The starting design is a 77-residue minibinder that lays two helices against a bacterial PIN domain-containing protein.

Target sequence: MPSSRLLLDTNVLLASLLSPDRLPKTTQTILTDPNHTILFSAVSLWEIAIKSSLRRPDFDFEPQDIYQLAQETGFTELPMESIHTFLLASLPWHHKDPFDRLLVAQAVTLPSRLLTTDAALVPYSPLVDCIAWES

Starting binder sequence: QRFTEKEIKRKFYEIIKDNPGLDPDHISLIAWGLREYGFNLKEYEELVEFLKKTKGKPTVKELKEFVEEIVKRKEAQ

Structure prediction before any mutation:
């Protein structure tokens, strides 16, 4: 019985935990389907930590709070490991965000699907699923 | 017999070092074979030989067919 692994990019992770109504209904259904393993990456927590450290008024949460909420929701952490970096040097520069490029590399090396709102990631792999925000 | 995660990391390193032209679609098929399907040593050695024969530049279709043949053969046994 195959289960489908689904890695969330940082924005989809935050929306799924804090504002799930922003996601399409089909995405909400996938995220609650017990046949899917929903992954969040330590890379996303690193990105969140950087944004929190910049002290933006609109960004008022800590990586440990996101980690706790993801765990309570039943998402599984994907740690950052050296194997996730092996193809990065050879990835084309379709997209300039280093966090997103590393998330693509993690998805490819697992393998898993990657759920994103950023269409610039689609050329990297058919494993990249690009969704639109609901509203 | 499945490889350990330490062995998988080493085998990925060797594949990427020896075959720098592989793209993400190649890598995801190889990752699936090593981690999800669980190539044994014989199957891994066949993959390495296939990559040598195709000079590290198989098409994604060629690699997919290679992996599918390994899976079919093992299921028939």
């Amino acid at each position: 019985m195959p289960s489908s692994r689904l890695l969330l990019d940082t924005n989809v992770l935050l929306a799924s935990l804090l504002s799930p109504d922003r996601l399409p209904k089909t995405t909400q259904t996938i995220l609650t389907d017990p046949n899917h393993t929903i992954l969040f990456s330590a890379v996303s927590l690193w990105e969140i930590a950087i944004k929190s450290s910049l002290r933006r008024p609109d960004f008022d949460f800590e990586p440990q709070d996101i980690y706790q909420l993801a765990q309570e929701t039943g998402f599984t952490e994907l740690p950052m490991e050296s194997i996730h970096t092996f193809l990065l040097a050879s990835l084309p520069w379709h997209h300039k965000d280093p966090f997103d490029r590393l998330l693509v590399a993690q998805a490819v090396t697992l393998p898993s699907r990657l759920l994103t709102t950023d269409a610039a990631l689609v050329p990297y792999s058919p494993l990249v699923d690009c969704i639109a925000w609901e509203s | 017999q499945r490889f350990t995660e330490k062995e998988i990391k080493r085998k990925f390193y060797e594949i990427i070092k020896d075959n720098p032209g592989l793209d993400p679609d190649h890598i995801s098929l190889i990752a699936w074979g090593l981690r999800e399907y669980g190539f044994n040593l014989k199957e891994y050695e066949e993959l390495v030989e296939f990559l040598k024969k195709t000079k590290g530049k198989p098409t994604v279709k060629e690699l997919k067919e290679f992996v599918e043949e390994i899976v079919k053969r093992k299921e028939a046994q």

The binder's first helix brings K9, F12, Y13 and I16 to the target surface formed by E81, I83 and F86. Its second helix crosses target L87, V108, T109, P111 and P126, with binder R35 hydrogen bonding to the target backbone and binder E36 pairing with target R5. All structures and outcomes are computed rather than measured, with each mutation judged by how a structure prediction model scores the interface.

Round 1 makes the mutation E36D in the second helix, where the glutamate forms a salt bridge with target R5. The change is predicted to boost binding and is kept. Aspartate preserves the bridge, and neighbouring binder R35 now rests against target L110. The shorter acid may hold the same charge pair with less flexibility.

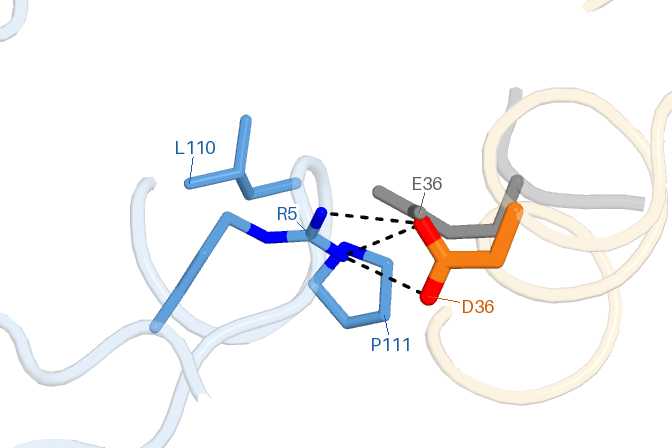
E36D near target R5, L110 and P111, with the old side chain in gray, the new one in orange and target residues in blue. In every panel, a dashed line is a polar contact in that particular model; some don't hold up in repeat predictions, and the text doesn't count them.

Round 2 combines F12L and D36S. In the best design so far, F12 lies against target I83 and T109, while D36 pairs with target R5. The variant ranks worse and is set aside. L12 keeps only the I83 contact, S36 merely grazes target P111, and binder I16 and I27 lose touch with target F86 and T109, respectively. Either the lost ring or the lost charge could be responsible.

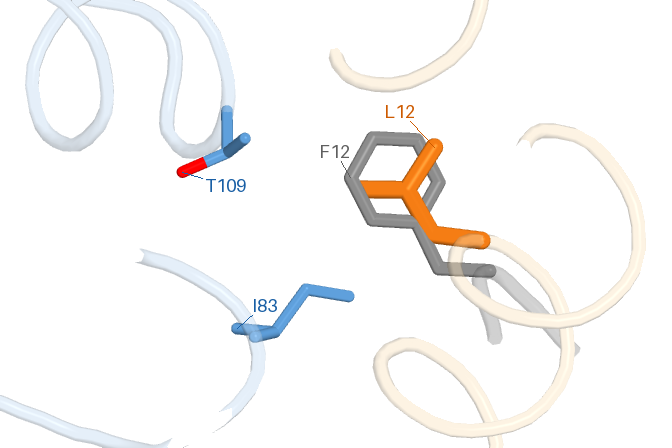
F12L beside target I83 and T109.

Round 3 tries Y13F, removing the hydroxyl from a first-helix ring that leans on target F86. The modelled interaction gets stronger, so F13 joins D36. The ring still meets F86, and binder I27 picks up a contact with target L87. A wholly nonpolar ring probably suits this hydrophobic patch better.

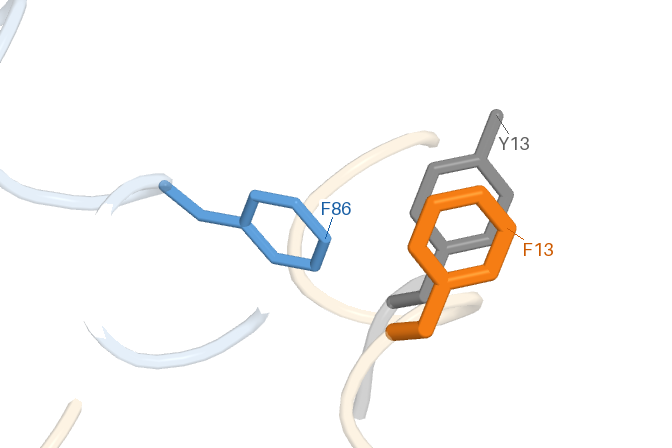
Y13F next to target F86.

In round 4, I27N replaces a second-helix isoleucine that sits against target L87 and V108. This is expected to reduce affinity greatly, and I27 stays. The variant cannot be placed reliably on the target. A likely reason is that a polar amide would shed water here without finding hydrogen-bond partners on these two aliphatic side chains.

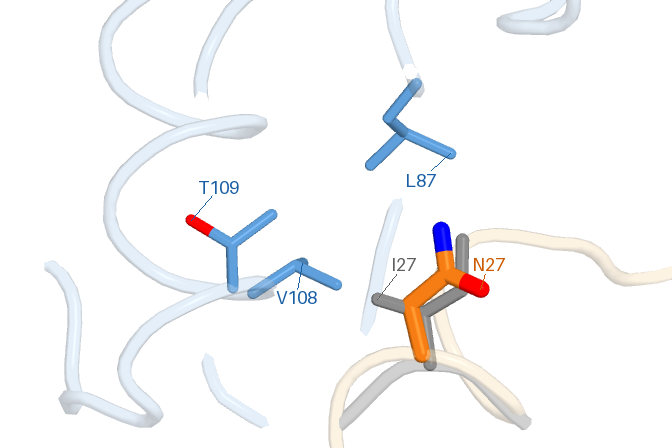
I27N laid onto the earlier design's pose, with target L87, V108 and T109.

Round 5 introduces S28W at the next position, where a small serine touches target V108. The variant ranks far worse and is dropped. No dependable binding arrangement emerges, which suggests that the helix runs too close to the target to admit an indole ring.

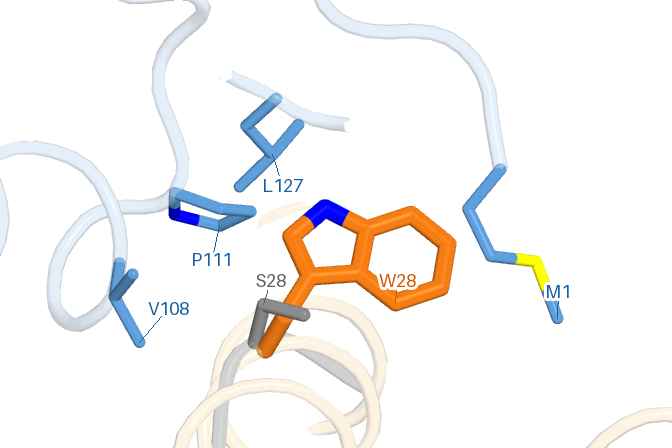
S28W superimposed on the earlier design's pose, among target M1, V108, P111 and L127.

Round 6 pairs F12S with L22K. F12 contacts target T109, whereas L22 lies in a binder loop with no consistent target partner. Together they are predicted to diminish binding sharply, and neither is kept. The binder's placement becomes uncertain. Losing an interface ring is the more obvious explanation, although an effect of lysine on the loop cannot be excluded.

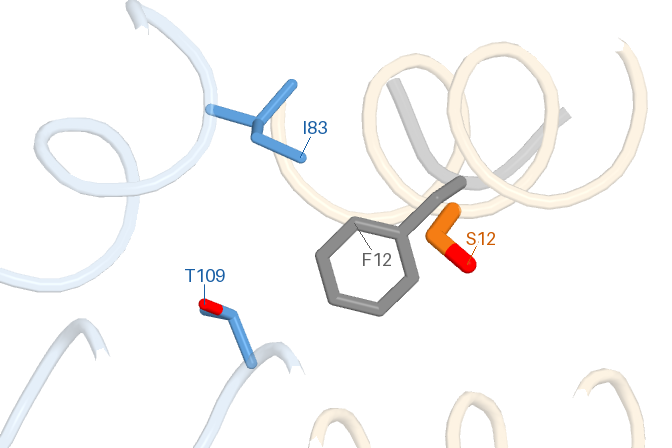
F12S laid onto the earlier design's pose, near target I83 and T109.

Round 7 makes K9V in the first helix. The lysine forms a salt bridge with target E81 and also lies along target I83. The modelled interaction gets much weaker, so K9 remains. Valine cannot pair with the acid and only brushes I83. Lysine seems to contribute both its charged tip and the reach of its hydrocarbon stem.

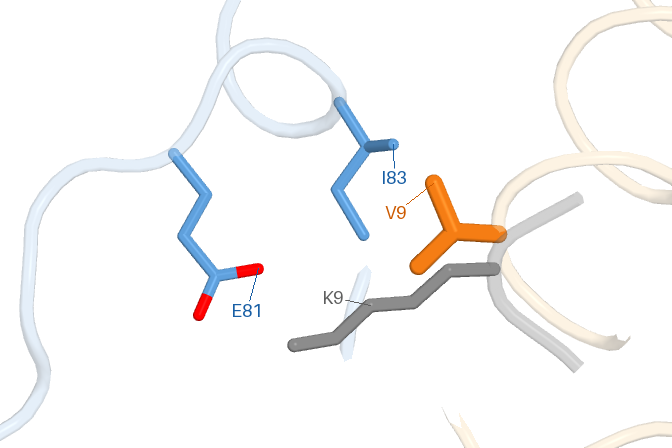
K9V beside target E81 and I83.

Round 8 tests D25W near the start of the second helix, where aspartate only skims target S125 and P126. The result is inferior by the score and is not retained. Tryptophan does settle against P126, so the contacts alone do not explain the decline. A closer contact need not mean a better design.

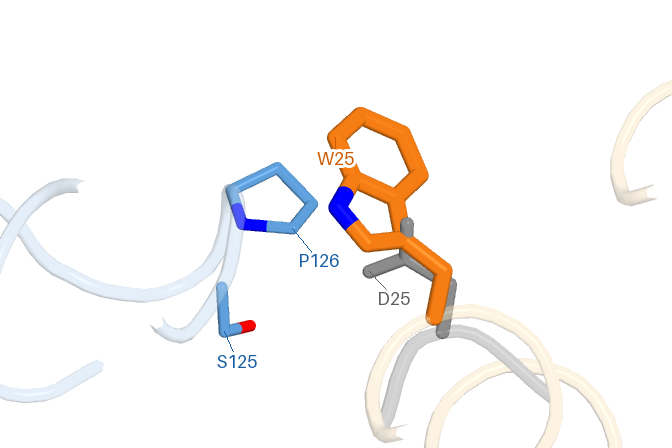
D25W next to target S125 and P126.

Round 9 joins W32Y to D36E. W32 covers target M1 and P111, and D36 bridges to target R5. The pair is expected to reduce affinity substantially and is discarded. The prediction offers no trustworthy arrangement from which to read new contacts. Glutamate reverses the mutation of round 1, and tyrosine offers less ring surface than tryptophan, so both may contribute.

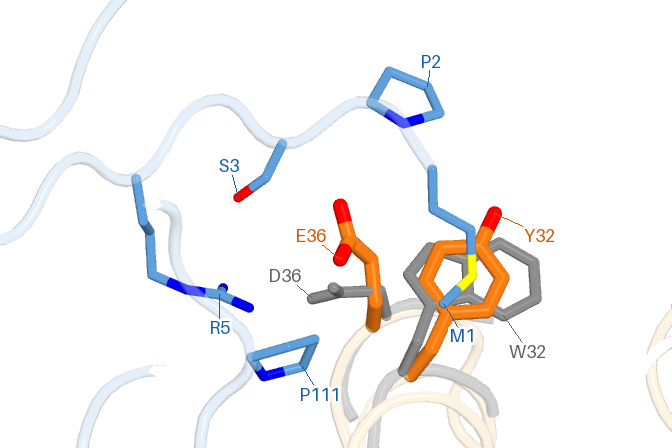
W32Y and D36E with target M1, R5 and P111.

In round 10, R35Q alters the arginine that hydrogen bonds to the backbone of target T109 and L110 and rests against L110. It ranks far worse, and arginine is retained. Glutamine still bonds to both backbone positions but loses the packing against L110, while binder F12 gains a contact with target I83. The hydrogen bonds appear insufficient without arginine's length or positive charge.

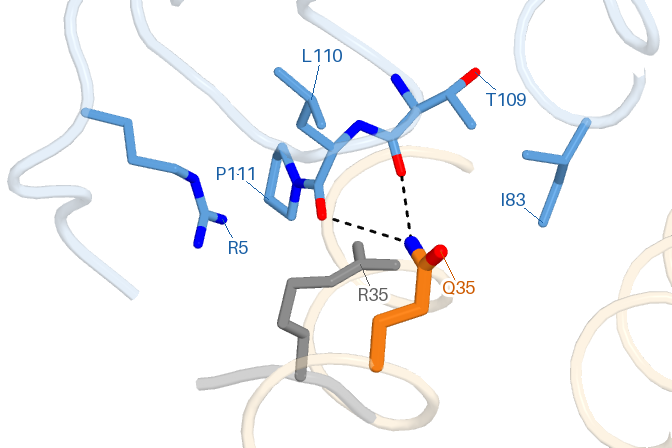
R35Q near target T109, L110 and P111.

Round 11 makes S28D, again replacing the serine beside target V108. The modelled interaction weakens markedly, and S28 stays. As with tryptophan, the binder finds no convincing position. Burying a charge against valine would be costly, and since both replacements are larger than serine, limited room could account for both results.

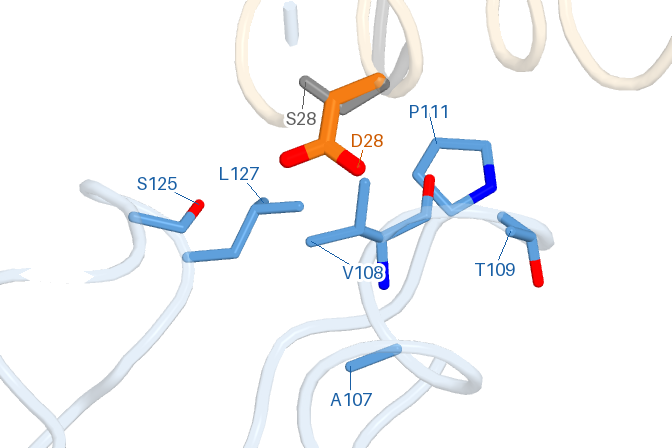
S28D overlaid on the earlier design's pose, with target A107, V108, T109 and P111.

Round 12 combines F12V and R35F, changing the ring that meets target T109 and the arginine that grips the backbone of target T109 and L110. This variant is far inferior by the score and is rejected. Its binding geometry is unresolved. A phenylalanine side chain cannot donate arginine's hydrogen bonds, and valine has less reach than the ring it replaces, but their effects cannot be separated here.

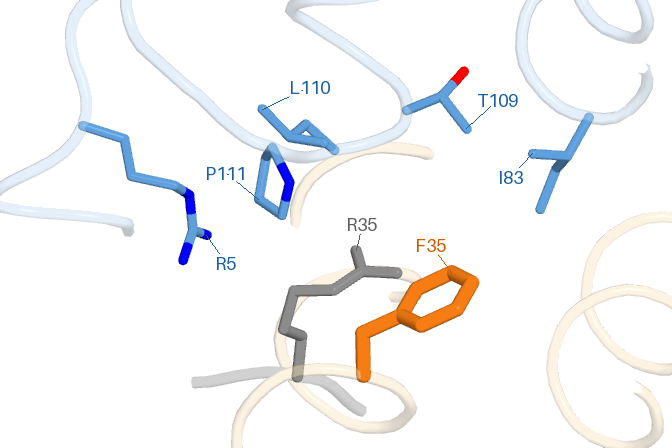
R35F beside target T109, L110 and P111.

Round 13 applies F13E to the ring lying against target F86. A large loss of binding is predicted, so F13 is kept. No reliable complex is obtained. Phenylalanine outranks both tyrosine and glutamate here, consistent with a site that prefers nonpolar surface and tolerates charge poorly.

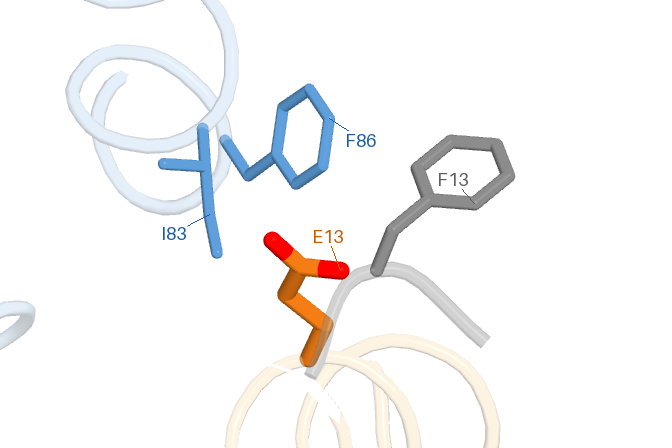
F13E near target I83 and F86.

Round 14 makes I16M one turn farther along the first helix, where isoleucine also touches target F86. The mutation is expected to enhance affinity and is carried forward with F13 and D36. Methionine reaches both F86 and L87 of the target, although binder I27 gives up its own L87 contact. The longer, unbranched side chain may follow this surface more easily.

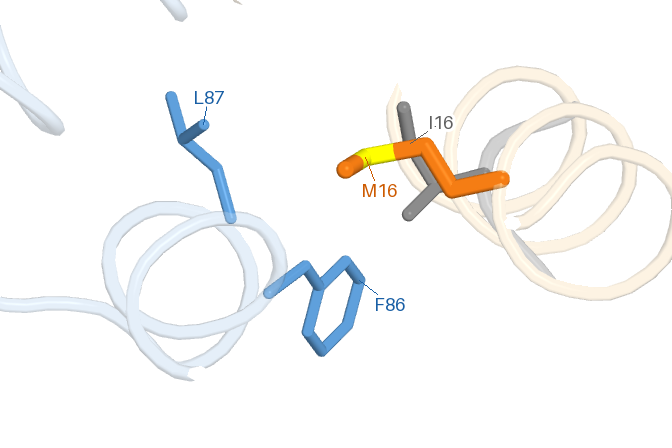
I16M against target F86 and L87.

Round 15 brings D25E and A31M into the second helix, where D25 now rests on target P126 and A31 on target T109. The variant ranks better and becomes the best design so far. Both new residues keep those partners, while binder F12 adds contacts with target I83 and F86, and binder I27 regains target L87. The two helices may seat more snugly, though neither mutation can be credited alone.

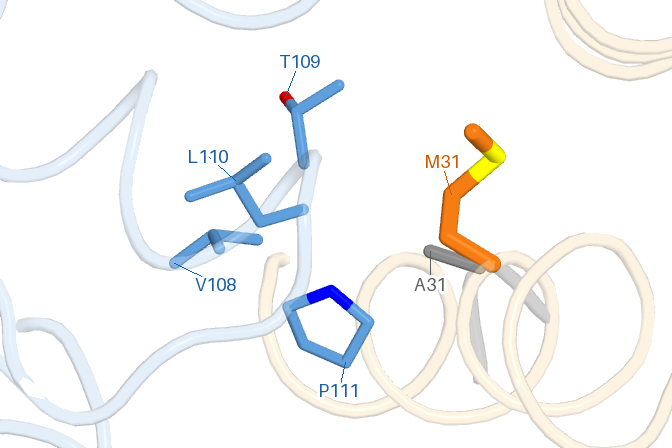
A31M with target V108, T109, L110 and P111.

Round 16 tries D36F, exchanging the acid paired with target R5 for an aromatic ring. It is predicted to diminish binding, and D36 stays. Phenylalanine finds no lasting partner, and binder S28 trades its packing against target V108 for a hydrogen bond to that residue's backbone. The missing salt bridge is the likeliest cost.

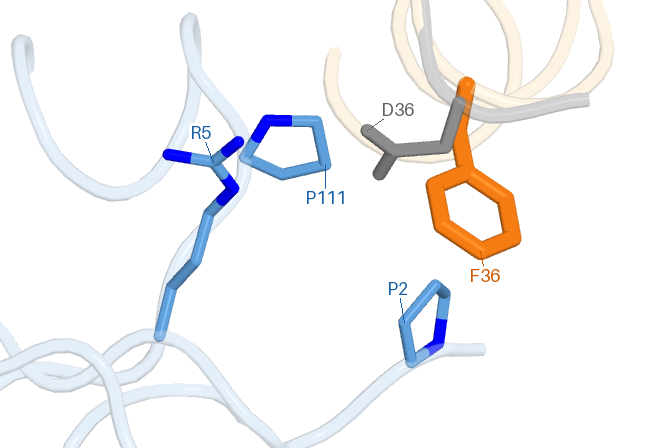
D36F near target P2, R5 and P111.

Round 17 combines M31F with R35A. M31 lies against target T109, and R35 bonds to the backbone of target T109 and L110. The modelled interaction becomes far weaker, and both mutations are dropped. The binder's position is too uncertain to assign contacts. Removing arginine fits the other losses at position 35, though a rigid ring at position 31 might also crowd the interface.

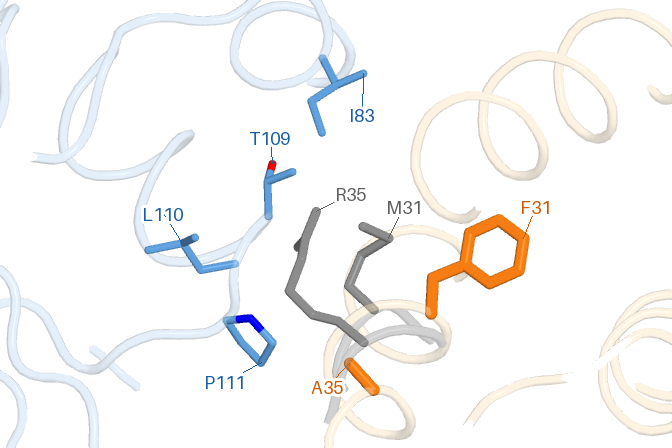
M31F and R35A laid onto the earlier design's pose, with target I83, T109, L110 and P111.

The best design overall is the one from round 15. It carries Y13F, I16M, D25E, A31M and E36D, ranks far better than the start and has a confidently predicted interface.

Final binder sequence: QRFTEKEIKRKFFEIMKDNPGLDPEHISLIMWGLRDYGFNLKEYEELVEFLKKTKGKPTVKELKEFVEEIVKRKEAQ

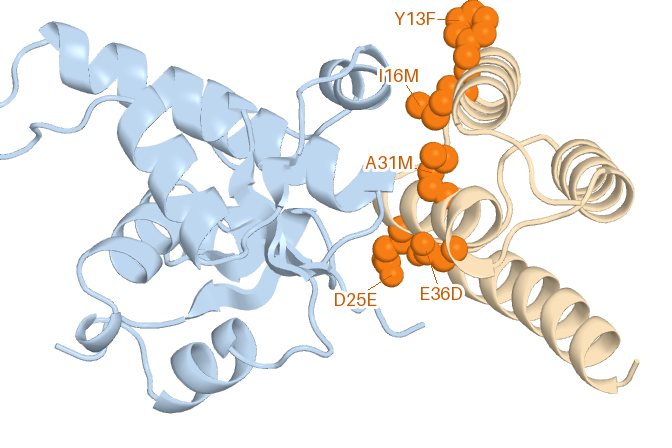
The whole final complex, with the target in pale blue, the binder in pale orange and side chains that differ from the start as orange spheres.

Against this target, the predictions favor a hydrophobic core flanked by charge pairs. On the binder's first helix, they favor phenylalanines at 12 and 13 and a flexible methionine at 16, together covering target I83 and F86. On the second, they favor an aliphatic residue at 27 against target L87 and V108, and a small serine at 28. Glutamate at 25, methionine at 31 and tryptophan at 32 meet target P126, T109 and P111, respectively, although support for these three, as for F12, comes only from paired mutations.

Around that core, the favored polar anchors are lysine at 9 for target E81, aspartate at 36 for target R5, and arginine at 35 for the backbone of target T109 and L110. The predictions argue against removing any of these charges, putting polar side chains at 13 or 27, adding bulk or charge at 28, and placing tryptophan at 25.